User: How does a nanobody grip a site made mostly of loops, where small hydrophobic patches lie among acidic side chains, an arginine and exposed backbone? The target is a CBS domain-containing protein.

Target: MEDVFVARLMSTTLHTVTPDTLVEDAAQLILDNNISSVIVVDEDNRLEGILTTTDFVDIVAKSQPKAQTTVERYMTTDVITAGAQDSILSVAESMTEHGFHHMPVVDEEEGVIGMIATSDLAAYLSQTGQLARS

Starting nanobody: EVQLLESGGGEVQPGGSLRLSCAASGSTIRPKFMSWYRQAPGKQREWVSTILVPSYIEYAESVKGRFTISRDNAKNTLYLQMSSLRAEDTAVYYCARAENYRGIERGNADYWGQGTLVTVKP

Modelled complex:
């Protein structure tokens, strides 16, 4: 398999929220856009965390009835990130080692610039095989 | 609606320099892949350079070291600084924007400008 930069496979169309966004609004964004995660950023587009559909199991289990709570309470803050020039092999290894499926792509100056997910890696693998192309 | 408008083309002597600009309408929250392509008379359009962020820039081998791509986010403008120009650089230069790298790779970007002509006199 040829080594490829993260920027070549990542998505640049992202859905973000702020830490003070209500979890119900984040859930609505997830539903409306048919996505599995949102990136949490500050006003300067700096990564604060990530909230995934799996986190909503925790929110439902721990929230009081109809609790109005914010994304920052439930988001993951120890997020492993990638750079645009990182290899997708290192990303795949990191995802396998740590058991996650999404990595925000961050730039030192611009902040969050993209997201790479296991589905992006799978799409690449299917494209590189002749039999996988339909 | 995204519109791309190139300018800065013209005639130049070999060894000379030109700076092309591409003004983009339609703001984006985050950087998108911005590219320059060129098409010489009688030839297929070819990729020249791509920028996503200053830390991610690519050049075609034929222009590496002579051309510099950059962008000004405040002006929503893409630039191509061309130096040490040669007769083979004569072409219509196109600005392009792509959501994904695959659009660049296949020469099938999402948005294209109308082109600006660069002529390097013999």
């Amino acid at each position: 398999m040829e080594d490829v930069f993260v920027a070549r496979l990542m998505s640049t169309t992202l859905h973000t929220v702020t830490p003070d966004t209500l979890v119900e609004d984040a859930a609505q964004l997830i539903l409306d856009n048919n996505i599995s995660s949102v990136i949490v950023v500050d006003e300067d587009n700096r990564l604060e965390g990530i909230l995934t559909t799996t986190d909503f199991v925790d929110i439902v289990a721990k929230s009081q009835p109809k609790a109005q709570t914010t994304v920052e309470r439930y988001m993951t803050t120890d997020v492993i990130t990638a750079g645009a020039q990182d290899s997708i092999l290192s990303v795949a290894e990191s995802m396998t080692e740590h058991g996650f499926h999404h990595m925000p792509v961050v730039d030192e100056e611009e902040g969050v610039i993209g997201m790479i997910a296991t589905s992006d890696l799978a799409a690449y693998l299917s494209q590189t095989g002749q039999l996988a192309r339909s | 609606e995204v519109q791309l408008l190139e300018s800065g083309g013209g005639e130049v002597q070999p060894g000379g320099s030109l700076r092309l600009s591409c003004a983009a309408s339609g703001s984006t929250i985050r950087p998108k892949f911005m590219s320059w392509y060129r098409q010489a008379p009688g030839k297929q359009r070819e990729w020249v350079s791509t920028i996503l962020v200053p830390s991610y820039i690519e050049y075609a081998e034929s222009v590496k070291g002579r051309f510099t791509i950059s962008r000004d986010n405040a002006k929503n403008t893409l630039y191509l600084q061309m130096s040490s120009l040669r007769a083979e650089d004569t072409a219509v230069y196109y600005c392009a924007r792509a959501e994904n790298y695959r659009g660049i790779e296949r020469g099938n970007a999402d948005y294209w400008g109308q082109g600006t002509l660069v002529t390097v006199k013999p």

Expert: It has to cover the nonpolar patches while finding partners for the polar groups beside them. All structures and outcomes here are computed, and none is measured. Numbering runs sequentially along each chain, without an antibody scheme, and residues are the binder's unless marked as the target's.

User: What does V53Y do in CDR2?

Expert: It ranks far worse than the start. V53 nestles against target D107, E110 and I113, whereas the tyrosine variant cannot be placed reliably. The ring is probably too large for that space.

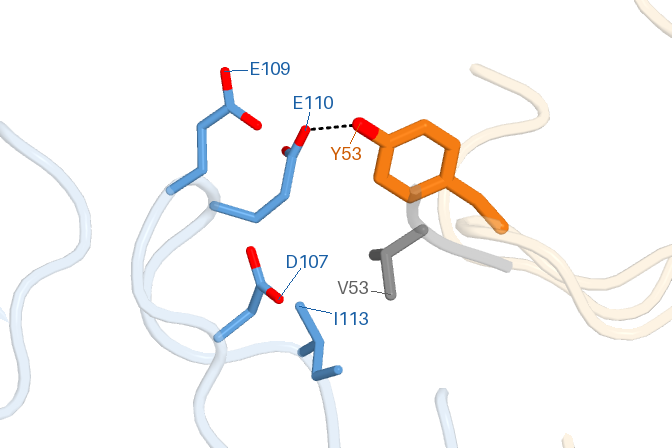
V53Y with target D107, E109, E110 and I113; old side chains are gray, new ones orange and target residues blue. In every panel, a dashed line is a polar contact in that particular model; a bond that most other predictions lack is treated as absent in the text.

User: And L52I with V53R?

Expert: That is a large predicted loss, with an uncertain binding position. L52 originally touches target M10. Arginine might seem suited to the acids around V53, but its length may spoil the fit, although neither edit is isolated.

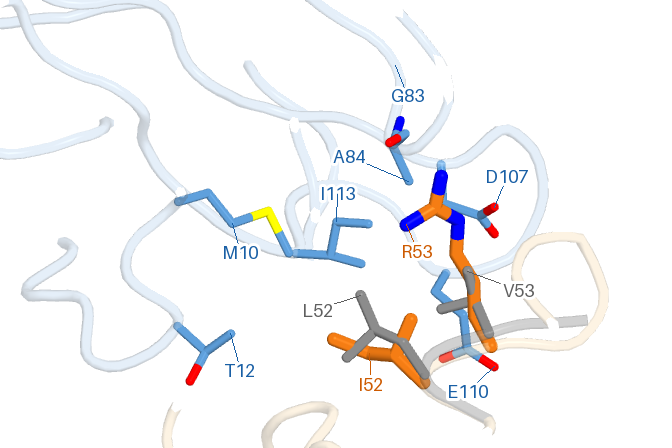
L52I and V53R laid onto the earlier pose, with target M10, D107, E110 and I113.

User: What about Y56H, also in CDR2?

Expert: Predicted binding is much weaker. Y56 lies across target F5, A7, A84 and Q85 and hydrogen-bonds to target R8. Histidine yields no dependable pose, suggesting that a smaller, more polar ring covers this patch poorly.

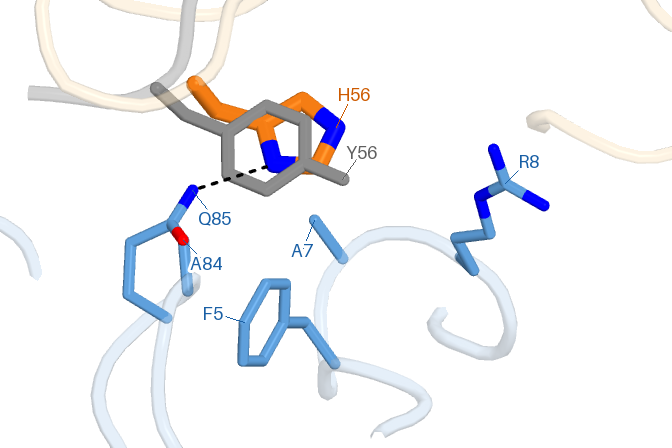
Y56H with target F5, A7, R8, A84 and Q85.

User: How does Y56N fare with E58Y?

Expert: The pair comes out behind in the prediction. It removes both the Y56 ring and the charge that lets E58 form a salt bridge with target R8. Either could matter, and the variant's placement is too doubtful to show new contacts.

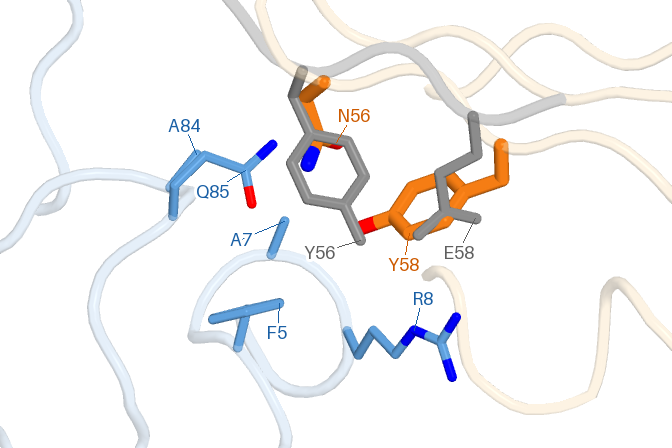
Y56N and E58Y with target F5, A7, R8, A84 and Q85.

User: And Y56L alone?

Expert: It is far inferior by the score, again without a trustworthy pose. Leucine is hydrophobic but lacks tyrosine's broad face and hydroxyl, so greasiness alone appears insufficient. The start remains the working design.

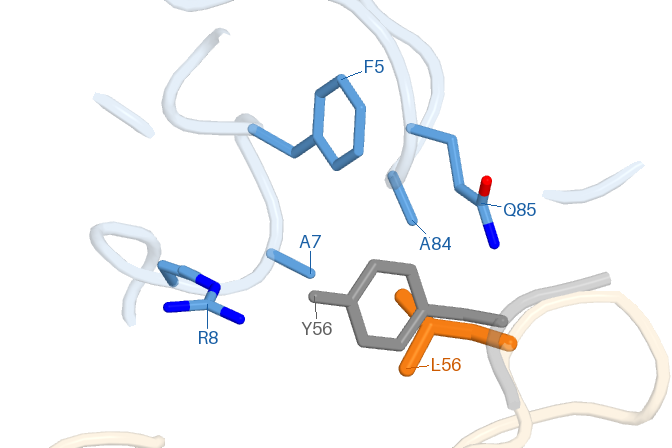
Y56L with target F5, A7, R8, A84 and Q85.

User: What happens with N100R in CDR3?

Expert: It ranks better and becomes the working design. Asparagine only grazes target M10 and S11. Arginine rests against target S11, hydrogen-bonds to the backbone of target L9 and forms a salt bridge with target D120, so its reach and charge probably help.

Elsewhere, E99 gains a backbone-to-backbone hydrogen bond with target T12, and E105 pairs with target R8. Meanwhile L52 lets go of target M10, and V53 of target E110 and I113.

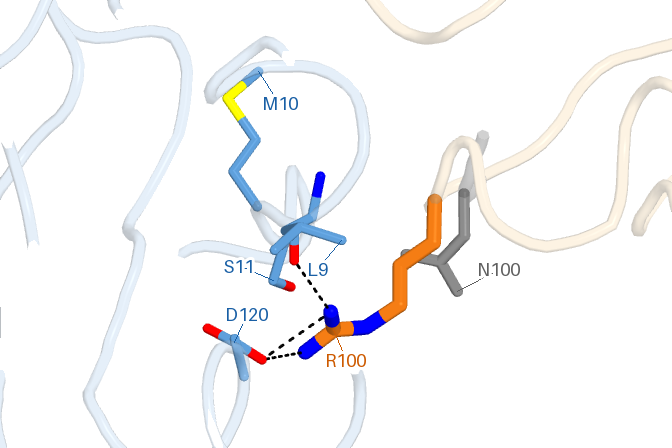
N100R with target L9, M10, S11 and D120.

User: What about P54E in CDR2 with R102P in CDR3?

Expert: They give a predicted gain, and both are carried forward. Neither new residue holds a lasting contact, and of the old pair only R102 brushes target R8 and Q127. V53 regains target E110 and I113, while E105 loses its salt bridge. Altered loop shape may be responsible, but neither edit can take the credit alone.

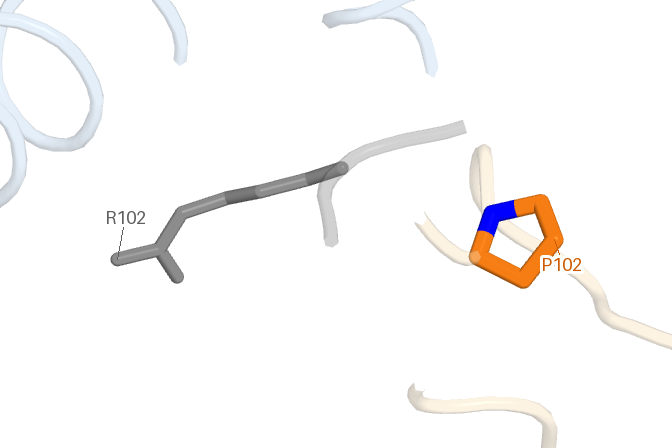
R102P, with the old binder laid onto the new pose and no target residue near enough to draw.

User: And V53T with E58D?

Expert: This variant falls far behind the working design in the prediction. Threonine keeps target D107 and I113 but loses target E110, and the shorter aspartate no longer bridges to target R8. Y56 also slips off target F5 and A84. Added polarity at 53, lost reach at 58 or both may unsettle CDR2.

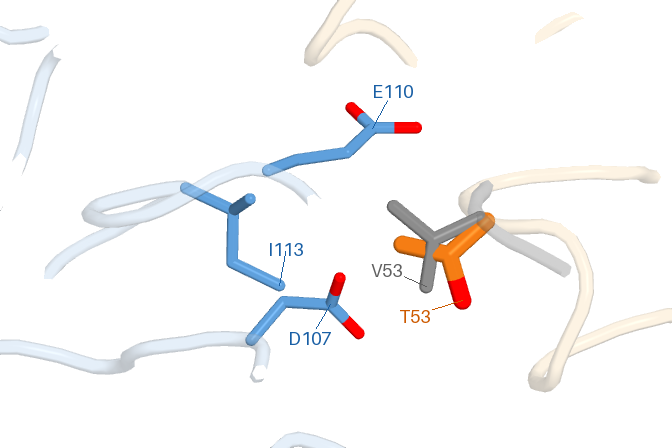
V53T with target D107, E110 and I113.

User: What does A98S do in CDR3?

Expert: It ranks about the same and is not kept. Both residues merely skim target T12, so the added hydroxyl seems to find little to do.

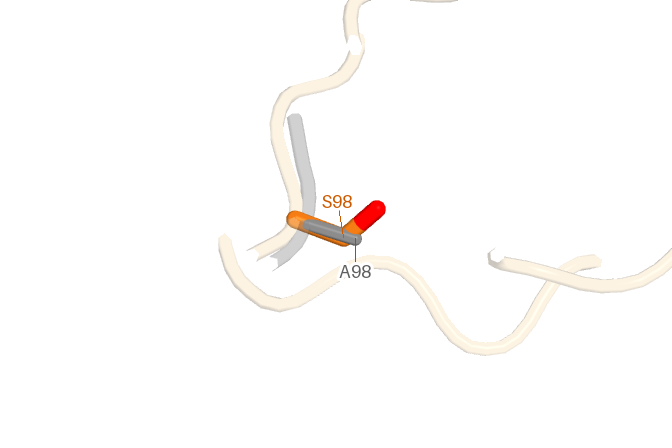
A98S, with no target residue near enough to draw.

User: How about R100N with P102R?

Expert: Restoring these starting residues makes predicted binding much weaker. Position 100 gives up target L9, S11 and D120 for a faint touch on target T12, and R102 hardly reaches target Q127. E99 loses its backbone-to-backbone bond with target T12 and its bond to target T13, and Y56 leaves target Q85. This fits the earlier benefit of R100, though losing the proline may contribute.

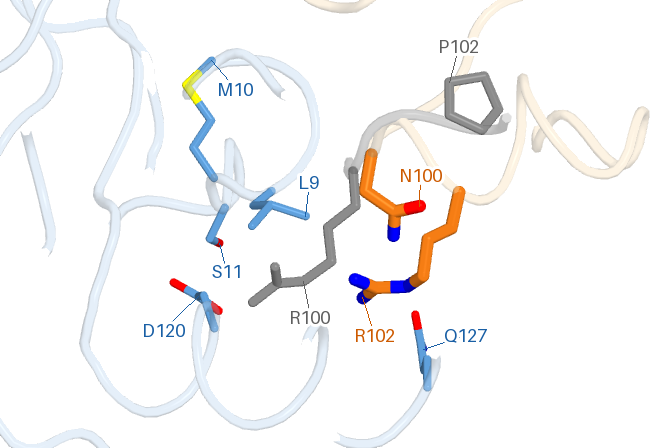
R100N and P102R with target L9, M10, S11, D120 and Q127.

User: And E99Y in CDR3?

Expert: The prediction is essentially level, so E99 stays. Side-chain hydrogen bonds to target T12 and T13 disappear, but the residue's backbone still bonds to target T12. The main chain appears to do the important work here.

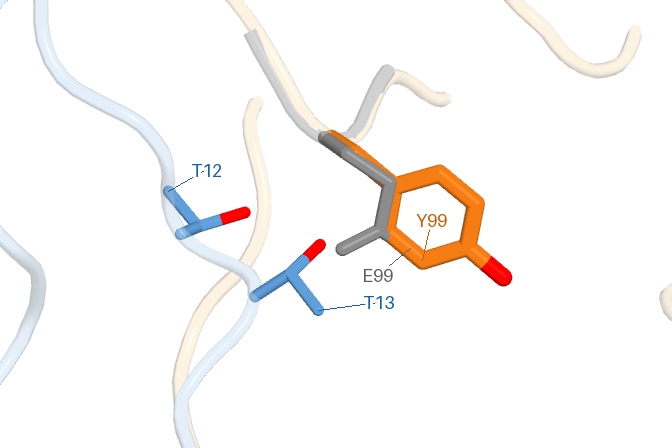
E99Y with target T12 and T13.

User: What about F33L in CDR1 with Y56Q?

Expert: Together they rank far worse. F33 covers target A7 and T12, while leucine reaches only the latter. Glutamine retains just target A7 from the tyrosine's patch, and S55 loses its hydrogen bond to target D107. Lost aromatic surface is a plausible cause, with each edit's share unknown.

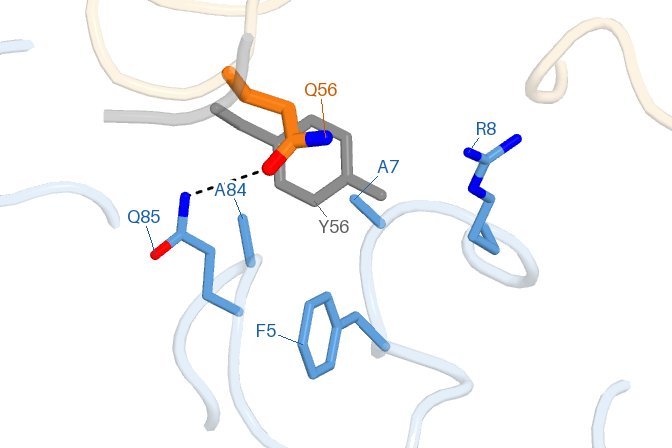
Y56Q with target F5, A7, R8, A84 and Q85.

User: How does E105D fare in CDR3?

Expert: It roughly ties by the score and is not adopted. E105 has no persistent target contact in the working design, nor does aspartate, which probably explains the tolerance.

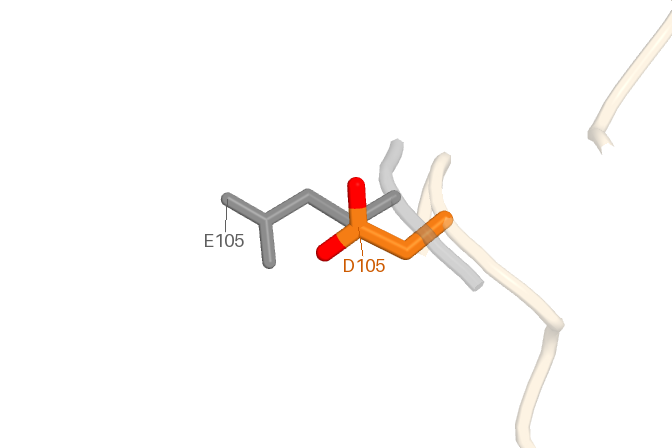
E105D, with no target residue near enough to draw.

User: And Y101E in the same loop?

Expert: That is a predicted loss. Both residues lie against target R8, but glutamate forms no salt bridge despite its opposite charge, and V53 loses target E110. A flat ring may suit this arginine better from that position.

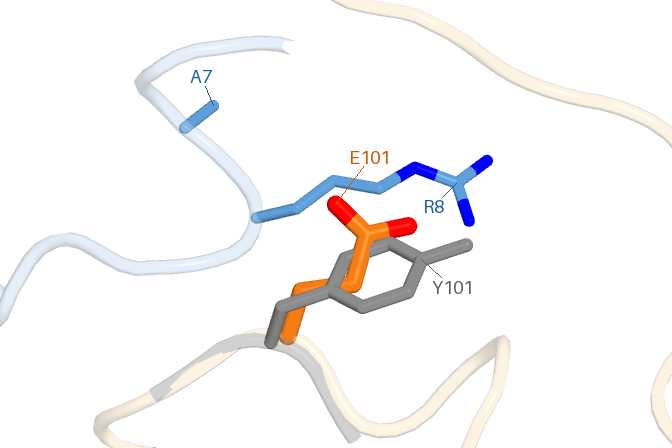
Y101E with target A7 and R8.

User: What does P31N do in CDR1?

Expert: It comes out ahead in the prediction and is kept. Asparagine sits against target E110 and I113 just as proline does, so the contacts do not explain the gain.

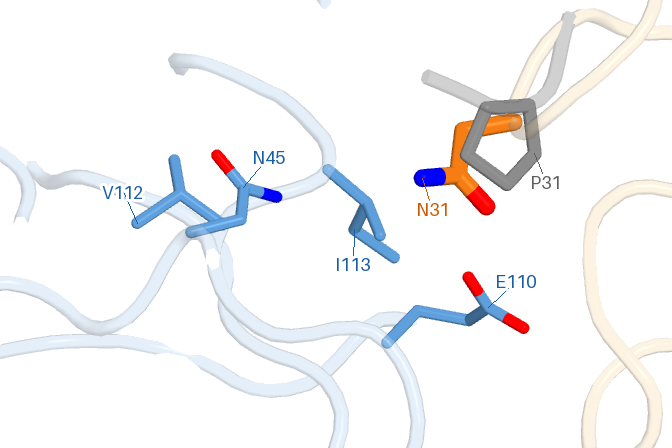
P31N with target N45, E110, V112 and I113.

User: Which design is best overall?

Expert: The one carrying P31N, P54E, N100R and R102P. It ranks far better than the start, and its interface is confidently predicted.

Final nanobody: EVQLLESGGGEVQPGGSLRLSCAASGSTIRNKFMSWYRQAPGKQREWVSTILVESYIEYAESVKGRFTISRDNAKNTLYLQMSSLRAEDTAVYYCARAERYPGIERGNADYWGQGTLVTVKP

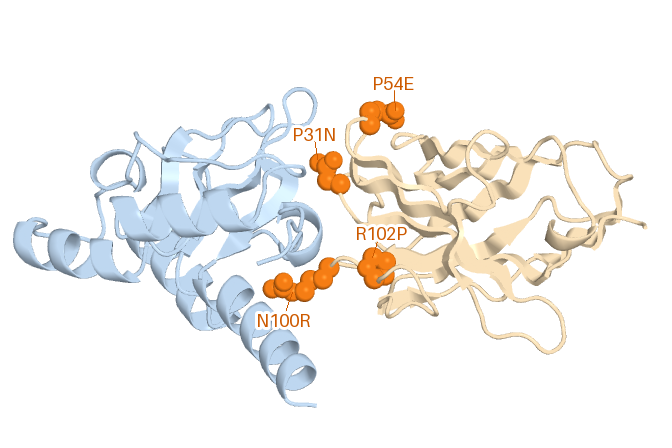
The final complex, with the target pale blue, the binder pale orange and side chains that differ from the start as orange spheres.

User: So what does this target want from a binder?

Expert: The predictions favor tyrosine at 56, spread over target F5, A7, A84 and Q85, and a long, positive arginine at 100, reaching target D120 and the backbone of target L9. They also prefer compact valine at 53, tyrosine at 101 against target R8, and asparagine at 31. Position 99 seems to serve mainly through backbone bonds to target T12.

Support for an aromatic at 33, a full-length glutamate at 58, and E54 with P102 comes only from paired edits. In the final model, R30 pairs with target E110, K32 bonds to the backbone of target T12, and S55 bonds to target Q85 and D107, though no variant tests these.

The predictions argue against bulk at 53, smaller replacements for Y56, and trading a well-fitted side chain for a charged one merely because the opposite charge is nearby.